How do you grip a surface that mixes charges, greasy patches and exposed backbone? Covering hydrocarbon is favorable, but every polar group buried along with it gives up water and needs a new partner. That is the problem facing a nanobody at this site on an acylphosphatase from the leotiomyceta fungi.

The target: MALTRVRFRVHGTVQGVSFRAFTQKRATEYGVTGWVQNSPDGRVSPPSSMDNIDQASDTEQVEGEIQGEPDLVQKLLKDVDKGPRHAHVVKLEKSDIETQEDEQSFEIRR

The starting nanobody: EVQLVESGGGLVQAGGSLRLSCVASGITLSSNTRAWYRQPPGNERDWVATINRGNENYADSVKGRFTVSRDNAKNTLYLQMNSLEPEDTATYYCWDVLNDIWGQGTLVTVSS

Predicted starting complex, target first:
């Protein structure tokens, strides 16, 4: 089965809630590859109970790329759209992009 | 019909080794990602290892001790478990990620 690669961007209350760790864990369990990061120029807050709630939290962004068998990529995108506990996903944008050869892992970028 | 059958569990002393097998029928292992999970007594099912197209991923708790592998000719997934510890005691399951199908499990008991 041919691989597919998807670029994604998630909007909402998605930083400071372990979103990147959640995504990496699920990707690793599914055997898909790619990367995830907090979007550039957005603040990456330490985990804390309060600091992301009162800021433009629905404008936070997490982005990345996912590569794998099409059904596995969709399974991970469903998880990302739901988000981890304490996240609030407002919107998920995605587009198909060209696959990369020899990608071995799913990484958190900083 | 897709079925997964685990075998190879049993009682082993700490420091010992076991090799688990998962035989698939109704699907070809080479076309699907396969994973091992375990459920310790009284606990939730935990991810152990995944193999996809020759890439191997491991939970931190088993890295360096467990090895996942695959024999496509036998349509069989393996988990080689070395340096077993009592906390490795669990029912071990294989999982077909794409079809969301689990085997019945095989019990591994590691005694002190």
């Amino acid at each position: 089965m041919a691989l597919t690669r998807v670029r994604f961007r998630v909007h909402g209350t998605v930083q400071g809630v372990s979103f990147r760790a959640f995504t990496q864990k699920r990707a690793t369990e599914y055997g898909v590859t790619g990367w995830v990061q907090n979007s550039p120029d957005g603040r990456v807050s330490p985990p804390s109970s309060m600091d992301n709630i009162d800021q433009a939290s629905d404008t936070e962004q997490v982005e990345g790329e996912i590569q794998g068998e099409p059904d596995l990529v969709q399974k991970l995108l469903k998880d990302v759209d739901k988000g981890p506990r304490h996240a609030h996903v407002v919107k998920l944008e995605k587009s198909d992009i060209e696959t990369q050869e020899d990608e071995q892992s799913f990484e958190i970028r900083r | 019909e897709v079925q997964l059958v685990e075998s190879g569990g049993g009682l082993v002393q700490a420091g010992g080794s076991l090799r688990l097998s998962c035989v698939a029928s109704g699907i070809t292992l080479s076309s699907n990602t396969r994973a091992w999970y375990r459920q310790p007594p009284g606990n939730e099912r935990d991810w152990v290892a995944t193999i996809n197209r020759g890439n191997e991923n491991y939970a931190d708790s088993v890295k360096g001790r467990f090895t996942v592998s695959r024999d496509n000719a036998k349509n069989t997934l393996y988990l080689q478990m070395n340096s077993l510890e009592p906390e490795d005691t669990a029912t071990y399951y294989c999982w077909d990620v794409l079809n969301d199908i689990w085997g019945q499990g095989t019990l591994v008991t590691v005694s002190s």

All structures and binding outcomes here are computational estimates, and none has been measured. Numbering runs sequentially along each chain, without an antibody numbering scheme.

In the starting model, the binder's CDR1, CDR2 and framework gather around target Thr28, Glu29, Tyr30 and Gly31, where a helix gives way to a loop. CDR2 also reaches target Met1, Leu3, Glu69 and Gln104, while CDR3 lies against target Tyr30 and the helical Asp71, Leu72 and Lys75. Each variant mutates the best design so far and is compared with it.

Problem: Is Arg53Trp, in CDR2, predicted to gain or lose affinity?

Solution: It loses predicted affinity. The binder's Arg53 forms a salt bridge with target Glu69, hydrogen bonds to the Met1 backbone and rests on Leu3. The neutral tryptophan ring only leans against Glu69. Binder Thr33 and Asn57 also lose their hydrogen bonds to the target backbone, so the cost may extend beyond this position.

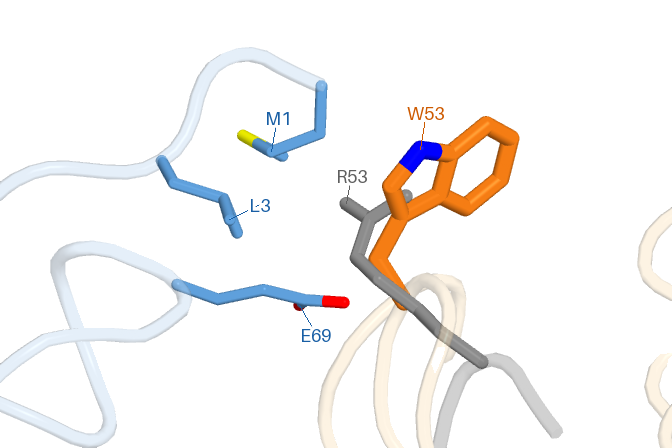
Arg53Trp near target Met1, Leu3 and Glu69, with the old side chain in gray, the new one in orange and target residues in blue. Only one of the repeated predictions is pictured each time, with dashes for its possible hydrogen bonds; the text counts only contacts that most of the models share.

Problem: Where does Leu98Trp, in CDR3, land relative to the best design so far?

Solution: Far below it in predicted binding. Leucine fits against target Asp71 and Leu72, whereas the tryptophan variant cannot be placed reliably on the target. A broad, rigid ring may be too much for this spot.

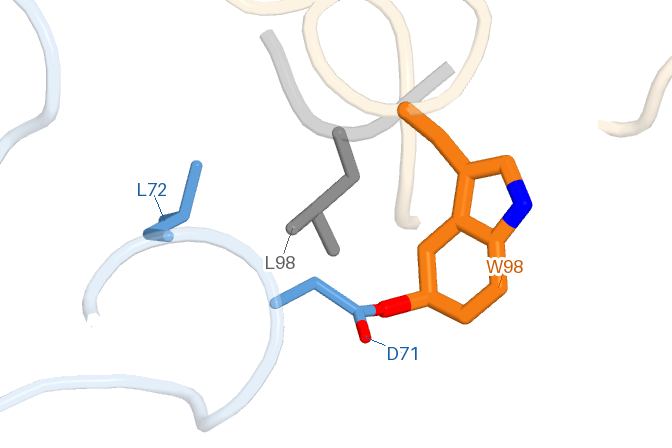
Leu98Trp beside target Asp71 and Leu72.

Problem: What is the predicted binding outcome of Ala35Gly, in CDR1?

Solution: A reduction. Alanine only grazes target Glu29, and with glycine the binding arrangement becomes uncertain. So light a contact explains little, though removing the methyl group might loosen the binder's own backbone.

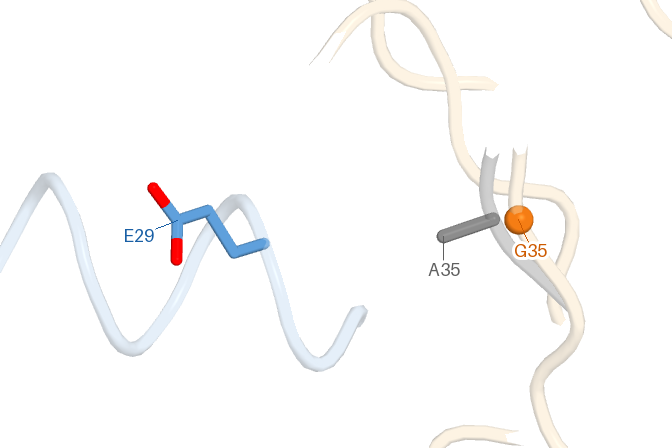
Ala35Gly near target Glu29.

Problem: Does Thr50Asp, in CDR2, improve, impair or maintain binding?

Solution: It likely impairs it severely. Threonine nestles against target Glu29 and hydrogen bonds to its backbone. Aspartate yields no trustworthy model of the complex, plausibly because a charge is hard to bury here, particularly beside another acid.

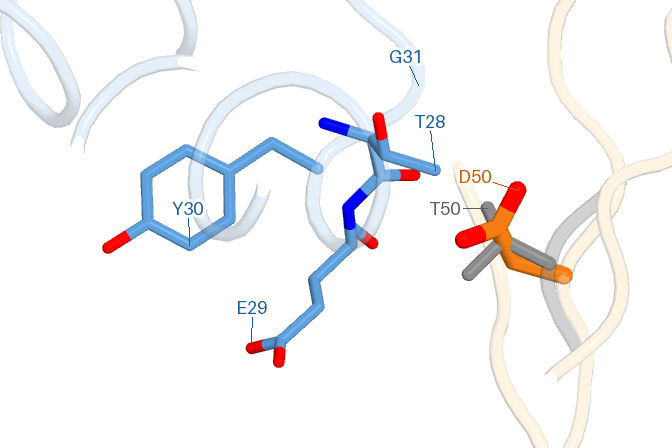
Thr50Asp with target Thr28, Glu29, Tyr30 and Gly31, the variant overlaid on the earlier design's pose.

Problem: Would you expect Arg53His to help the binder engage the target?

Solution: No, it should hinder engagement. Histidine touches target Met1 but loses arginine's hydrogen bond there, along with the Leu3 contact and the Glu69 salt bridge. Shorter and mostly uncharged, it seems unable to span the same partners.

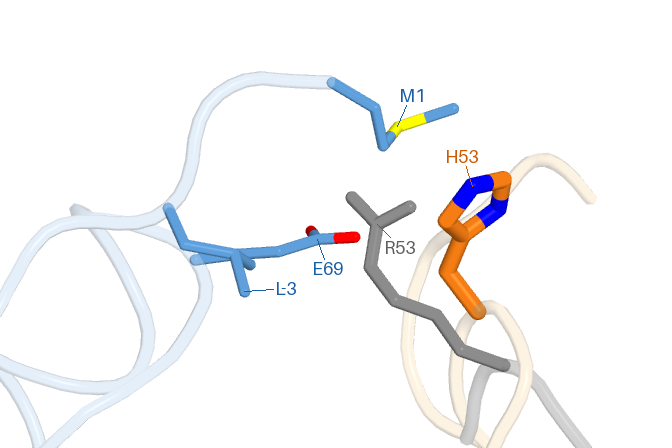
Arg53His near target Met1, Leu3 and Glu69.

Problem: Is Thr33Ala, in CDR1, predicted to improve on the best design so far?

Solution: Yes, it is a predicted improvement and is carried forward. This is surprising, because threonine hydrogen bonds to the backbone of target Tyr30, while alanine just brushes Tyr30 and Leu72. The contacts don't account for the gain, although a smaller side chain may let the surfaces settle together.

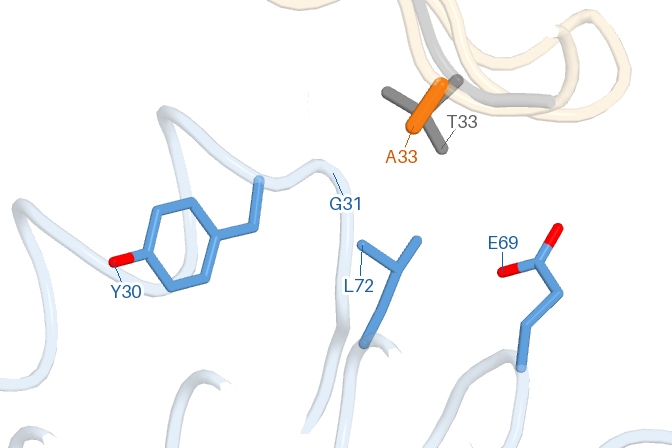
Thr33Ala among target Tyr30, Gly31, Glu69 and Leu72.

Problem: With Ala33 in the binder, does Arg53Asn gain or lose affinity?

Solution: It is predicted to lose affinity. Arginine engages target Met1, Leu3 and Glu69, but the short, neutral asparagine only skims Glu69. Next door, binder Asn52 loses the hydrogen bond it now makes to that same glutamate.

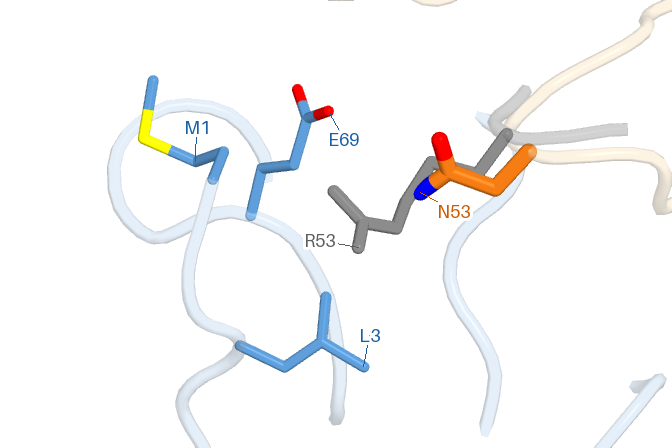
Arg53Asn near target Met1, Leu3 and Glu69.

Problem: Where does Leu98Phe land against the best design so far?

Solution: Far below it, by prediction. Phenylalanine keeps leucine's contact with target Asp71 but gives up Leu72, and binder Asn52 loses its bond to target Glu69. A new salt bridge between binder Asp100 and target Lys75 does not compensate. Taken with tryptophan, this suggests that aromatic rings fit poorly here.

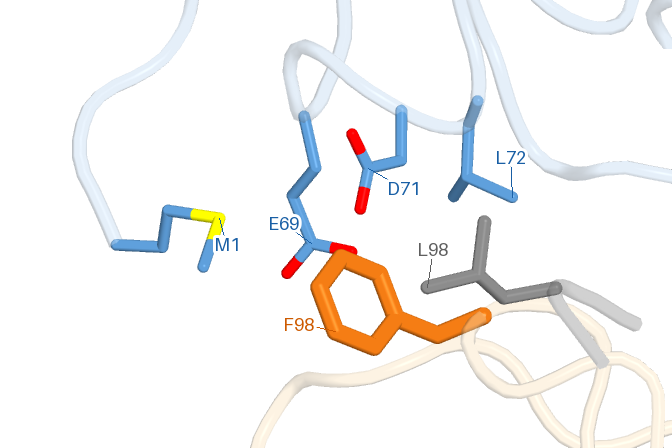
Leu98Phe with target Met1, Glu69, Asp71 and Leu72.

Problem: What is the computed binding outcome of Leu29Ala, in CDR1?

Solution: An improvement, so Ala29 joins Ala33 in the binder. Neither leucine nor alanine touches the target consistently, so direct contacts offer no explanation. An indirect effect on the loop's shape is possible.

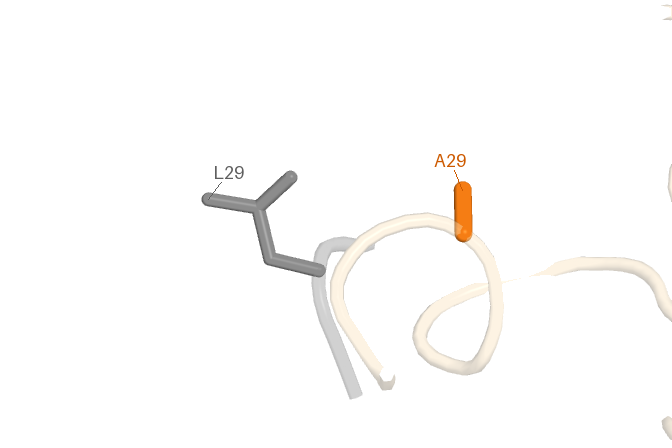
Leu29Ala with the old binder overlaid on the new pose and no target residue close enough to draw.

Problem: Should Ala35Thr improve, impair or maintain binding?

Solution: It likely impairs it greatly. Alanine now has no persistent target contact, and threonine only grazes target Glu29. Binder Arg34 gains a salt bridge with target Glu69, but binder Asn32 and Asn57 lose their hydrogen bonds to Glu69 and the Thr28 backbone, respectively. Since glycine also falls short, alanine may be the size that best supports its neighbors.

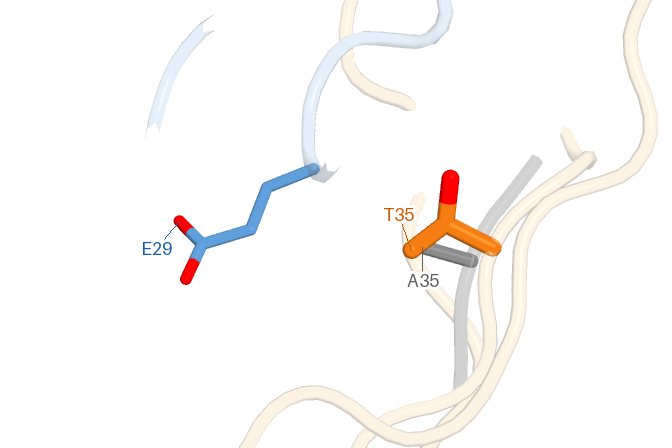
Ala35Thr near target Glu29.

Problem: Would you expect Arg53Tyr to help engagement?

Solution: No, it should hinder it. Tyrosine lies against target Met1 without reproducing arginine's hydrogen bond, Leu3 contact or Glu69 salt bridge. Binder Asn52 also stops resting on target Gly31. Again, a ring seems a poor substitute for a long, flexible cation.

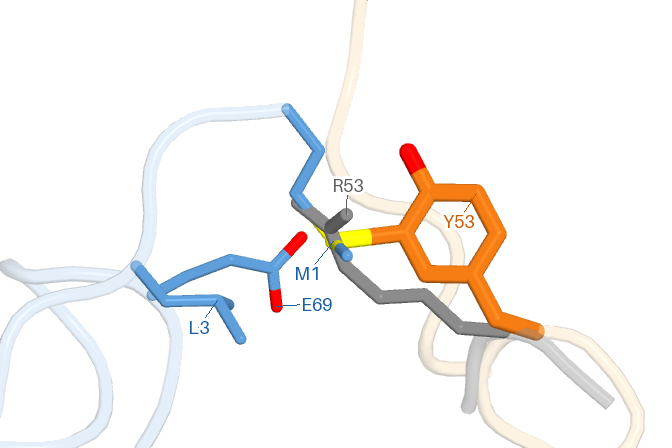
Arg53Tyr near target Met1, Leu3 and Glu69.

Problem: Is Arg53Asn predicted to be an improvement now that the binder also carries Ala29?

Solution: No, it is a large predicted step backward. Asparagine holds none of arginine's contacts with target Met1, Leu3 and Glu69, and the nanobody sits differently. Binder Asn32 loses its bond to target Glu69, while binder Asn52 and Asn55 lose their packing against target Gly31 and Gln104. Arginine may help position this whole region.

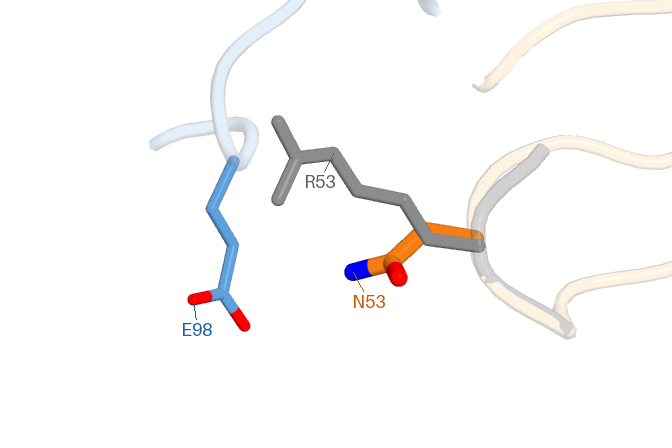
Arg53Asn with target Glu98, the old binder overlaid on the new pose.

Problem: Does Thr50Lys gain or lose affinity?

Solution: It loses a great deal of predicted affinity. A positive charge near target Glu29 sounds attractive, but threonine's snug contact and backbone hydrogen bond give way to a complex that cannot be modelled with confidence. With both charges faring badly, the position probably needs something small and neutral.

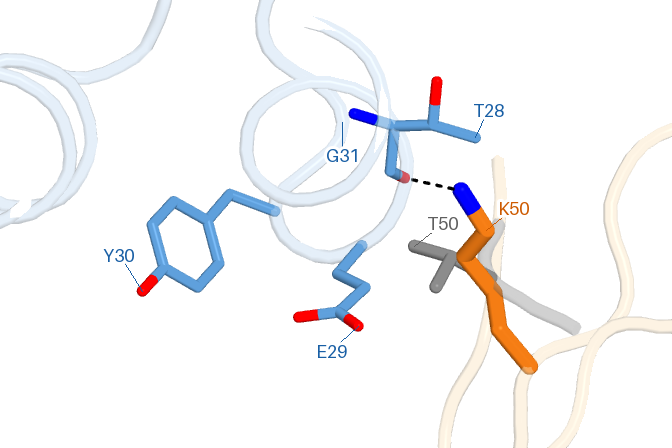
Thr50Lys with target Thr28, Glu29, Tyr30 and Gly31.

Problem: Where does Asn52Gln, in CDR2, land relative to the best design so far?

Solution: Far below it in computed binding. Asparagine sits against target Gly31 and hydrogen bonds to its backbone. Glutamine makes only glancing contact with target Tyr30, Gly31, Val32, Glu69 and Leu72. Binder Asn32 also loses its bond to Glu69, and binder Asn55 lets go of target Gln104. One extra methylene apparently carries the same amide past its partner.

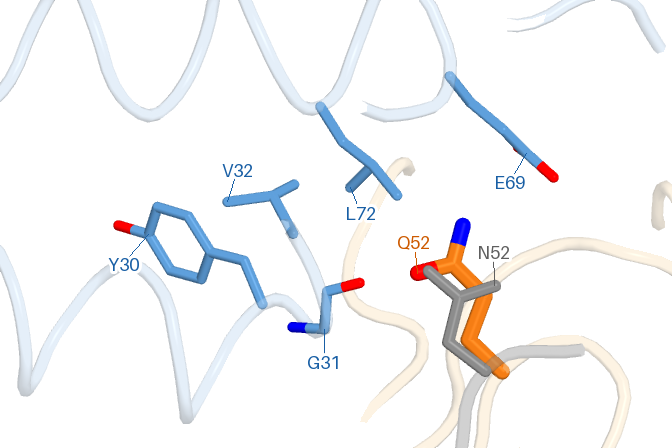
Asn52Gln among target Tyr30, Gly31, Val32, Glu69 and Leu72.

Problem: What is the predicted binding outcome of Val97Glu, in CDR3?

Solution: A large reduction. Valine covers target Tyr30 and Leu72, while glutamate leaves the binder with no dependable placement. Burying a carboxylate on this greasy patch probably costs too much.

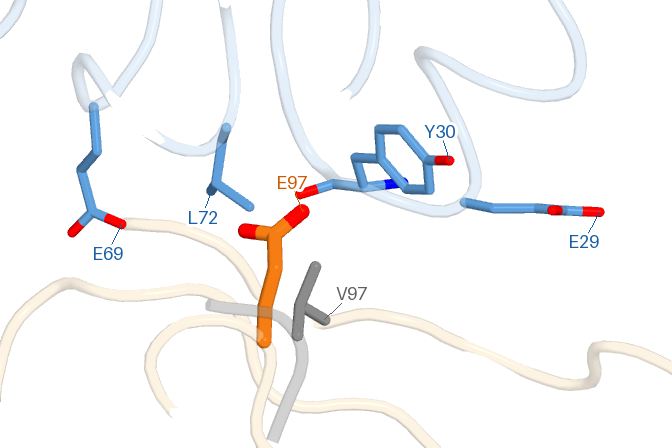
Val97Glu with target Glu29, Tyr30, Glu69 and Leu72, the variant overlaid on the earlier design's pose.

Problem: Does Asn55Leu, in CDR2, improve, impair or maintain binding?

Solution: It likely improves it, and the mutation is kept. Asparagine touches target Gln104 and hydrogen bonds to its backbone. Leucine gives up the bond but lies against both Gln104 and Gly31. That broader nonpolar cover seems to outweigh further losses: binder Asn32's bond to target Glu69, binder Asn52's packing against Gly31 and binder Arg53's bond to target Met1.

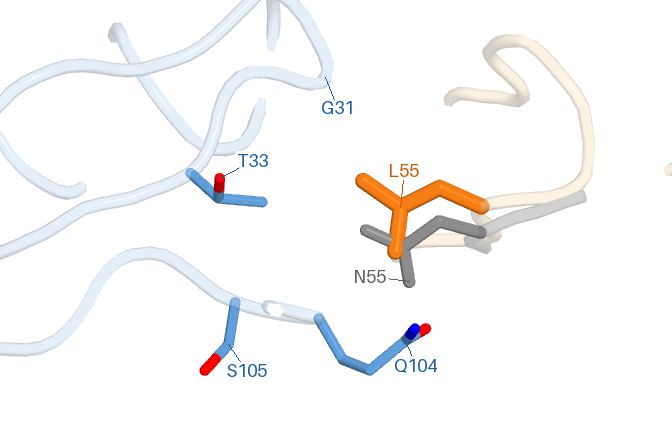
Asn55Leu with target Gly31, Thr33, Gln104 and Ser105.

Problem: Would you expect Val97Leu to help the binder engage the target?

Solution: No, it should hinder engagement. In the current design, valine meets target Tyr30, Leu72 and Lys75, and leucine keeps only the first two. Both side chains are hydrophobic, so valine's compact shape probably matters too.

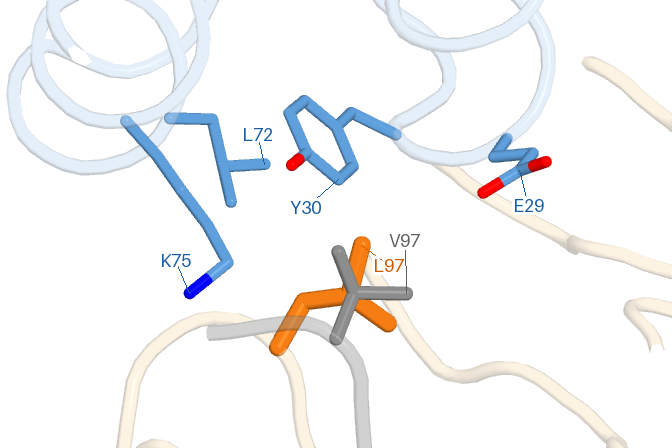
Val97Leu with target Glu29, Tyr30, Leu72 and Lys75.

Problem: Is Arg53Thr predicted to improve on the best design so far?

Solution: No, it is a predicted step backward. Arginine by now only rests on target Leu3, a contact that threonine trades for a faint touch on Glu69. Binder Arg34 gains a salt bridge with Glu69, while binder Asn52 loses its hydrogen bond to it. Arginine is favored even without its own salt bridge, which suggests that its reach counts as well.

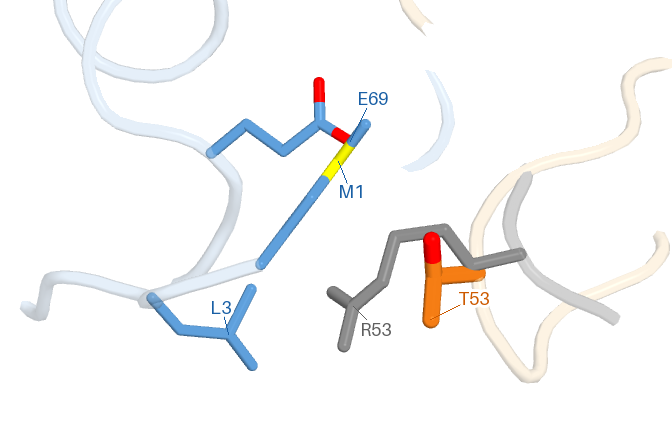
Arg53Thr near target Met1, Leu3 and Glu69.

The best design overall carries Leu29Ala/Thr33Ala/Asn55Leu. It is predicted to bind far better than the starting nanobody, with a confidently modelled interface.

Its sequence: EVQLVESGGGLVQAGGSLRLSCVASGITASSNARAWYRQPPGNERDWVATINRGLENYADSVKGRFTVSRDNAKNTLYLQMNSLEPEDTATYYCWDVLNDIWGQGTLVTVSS

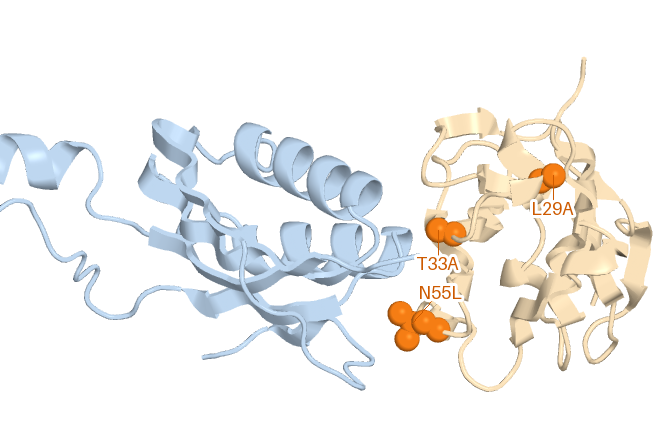
The final complex, with the target in pale blue, the binder in pale orange and the side chains that differ from the start as orange spheres.

So what does this target want? The predictions favor compact, neutral polar groups along the end of its helix. Binder Thr50 and Asn57 hydrogen bond to the backbones of target Glu29 and Thr28, and binder Asn52 bonds to the target Gly31 backbone and to Glu69. From the framework, Tyr37 bonds to target Glu29 and Trp47 covers Thr28 and Glu29.

The target's patch of Tyr30, Asp71, Leu72 and Lys75 is best served in these models by the hydrophobic CDR3 trio of Trp95, Val97 and Leu98. Binder Tyr37, Trp47, Asn57 and Trp95 are never varied, so their roles rest on the structures alone. Elsewhere in the binder, the predictions favor a long arginine at 53 reaching target Leu3, leucine at 55 across target Gly31 and Gln104, and alanine at 29, 33 and 35.

They argue against either charge at binder position 50, a longer amide at 52, rings or short polar residues at 53, glycine or threonine at 35, glutamate or leucine at 97, and aromatics at 98. Throughout, a close fit appears to count for more than the number of hydrogen bonds or salt bridges.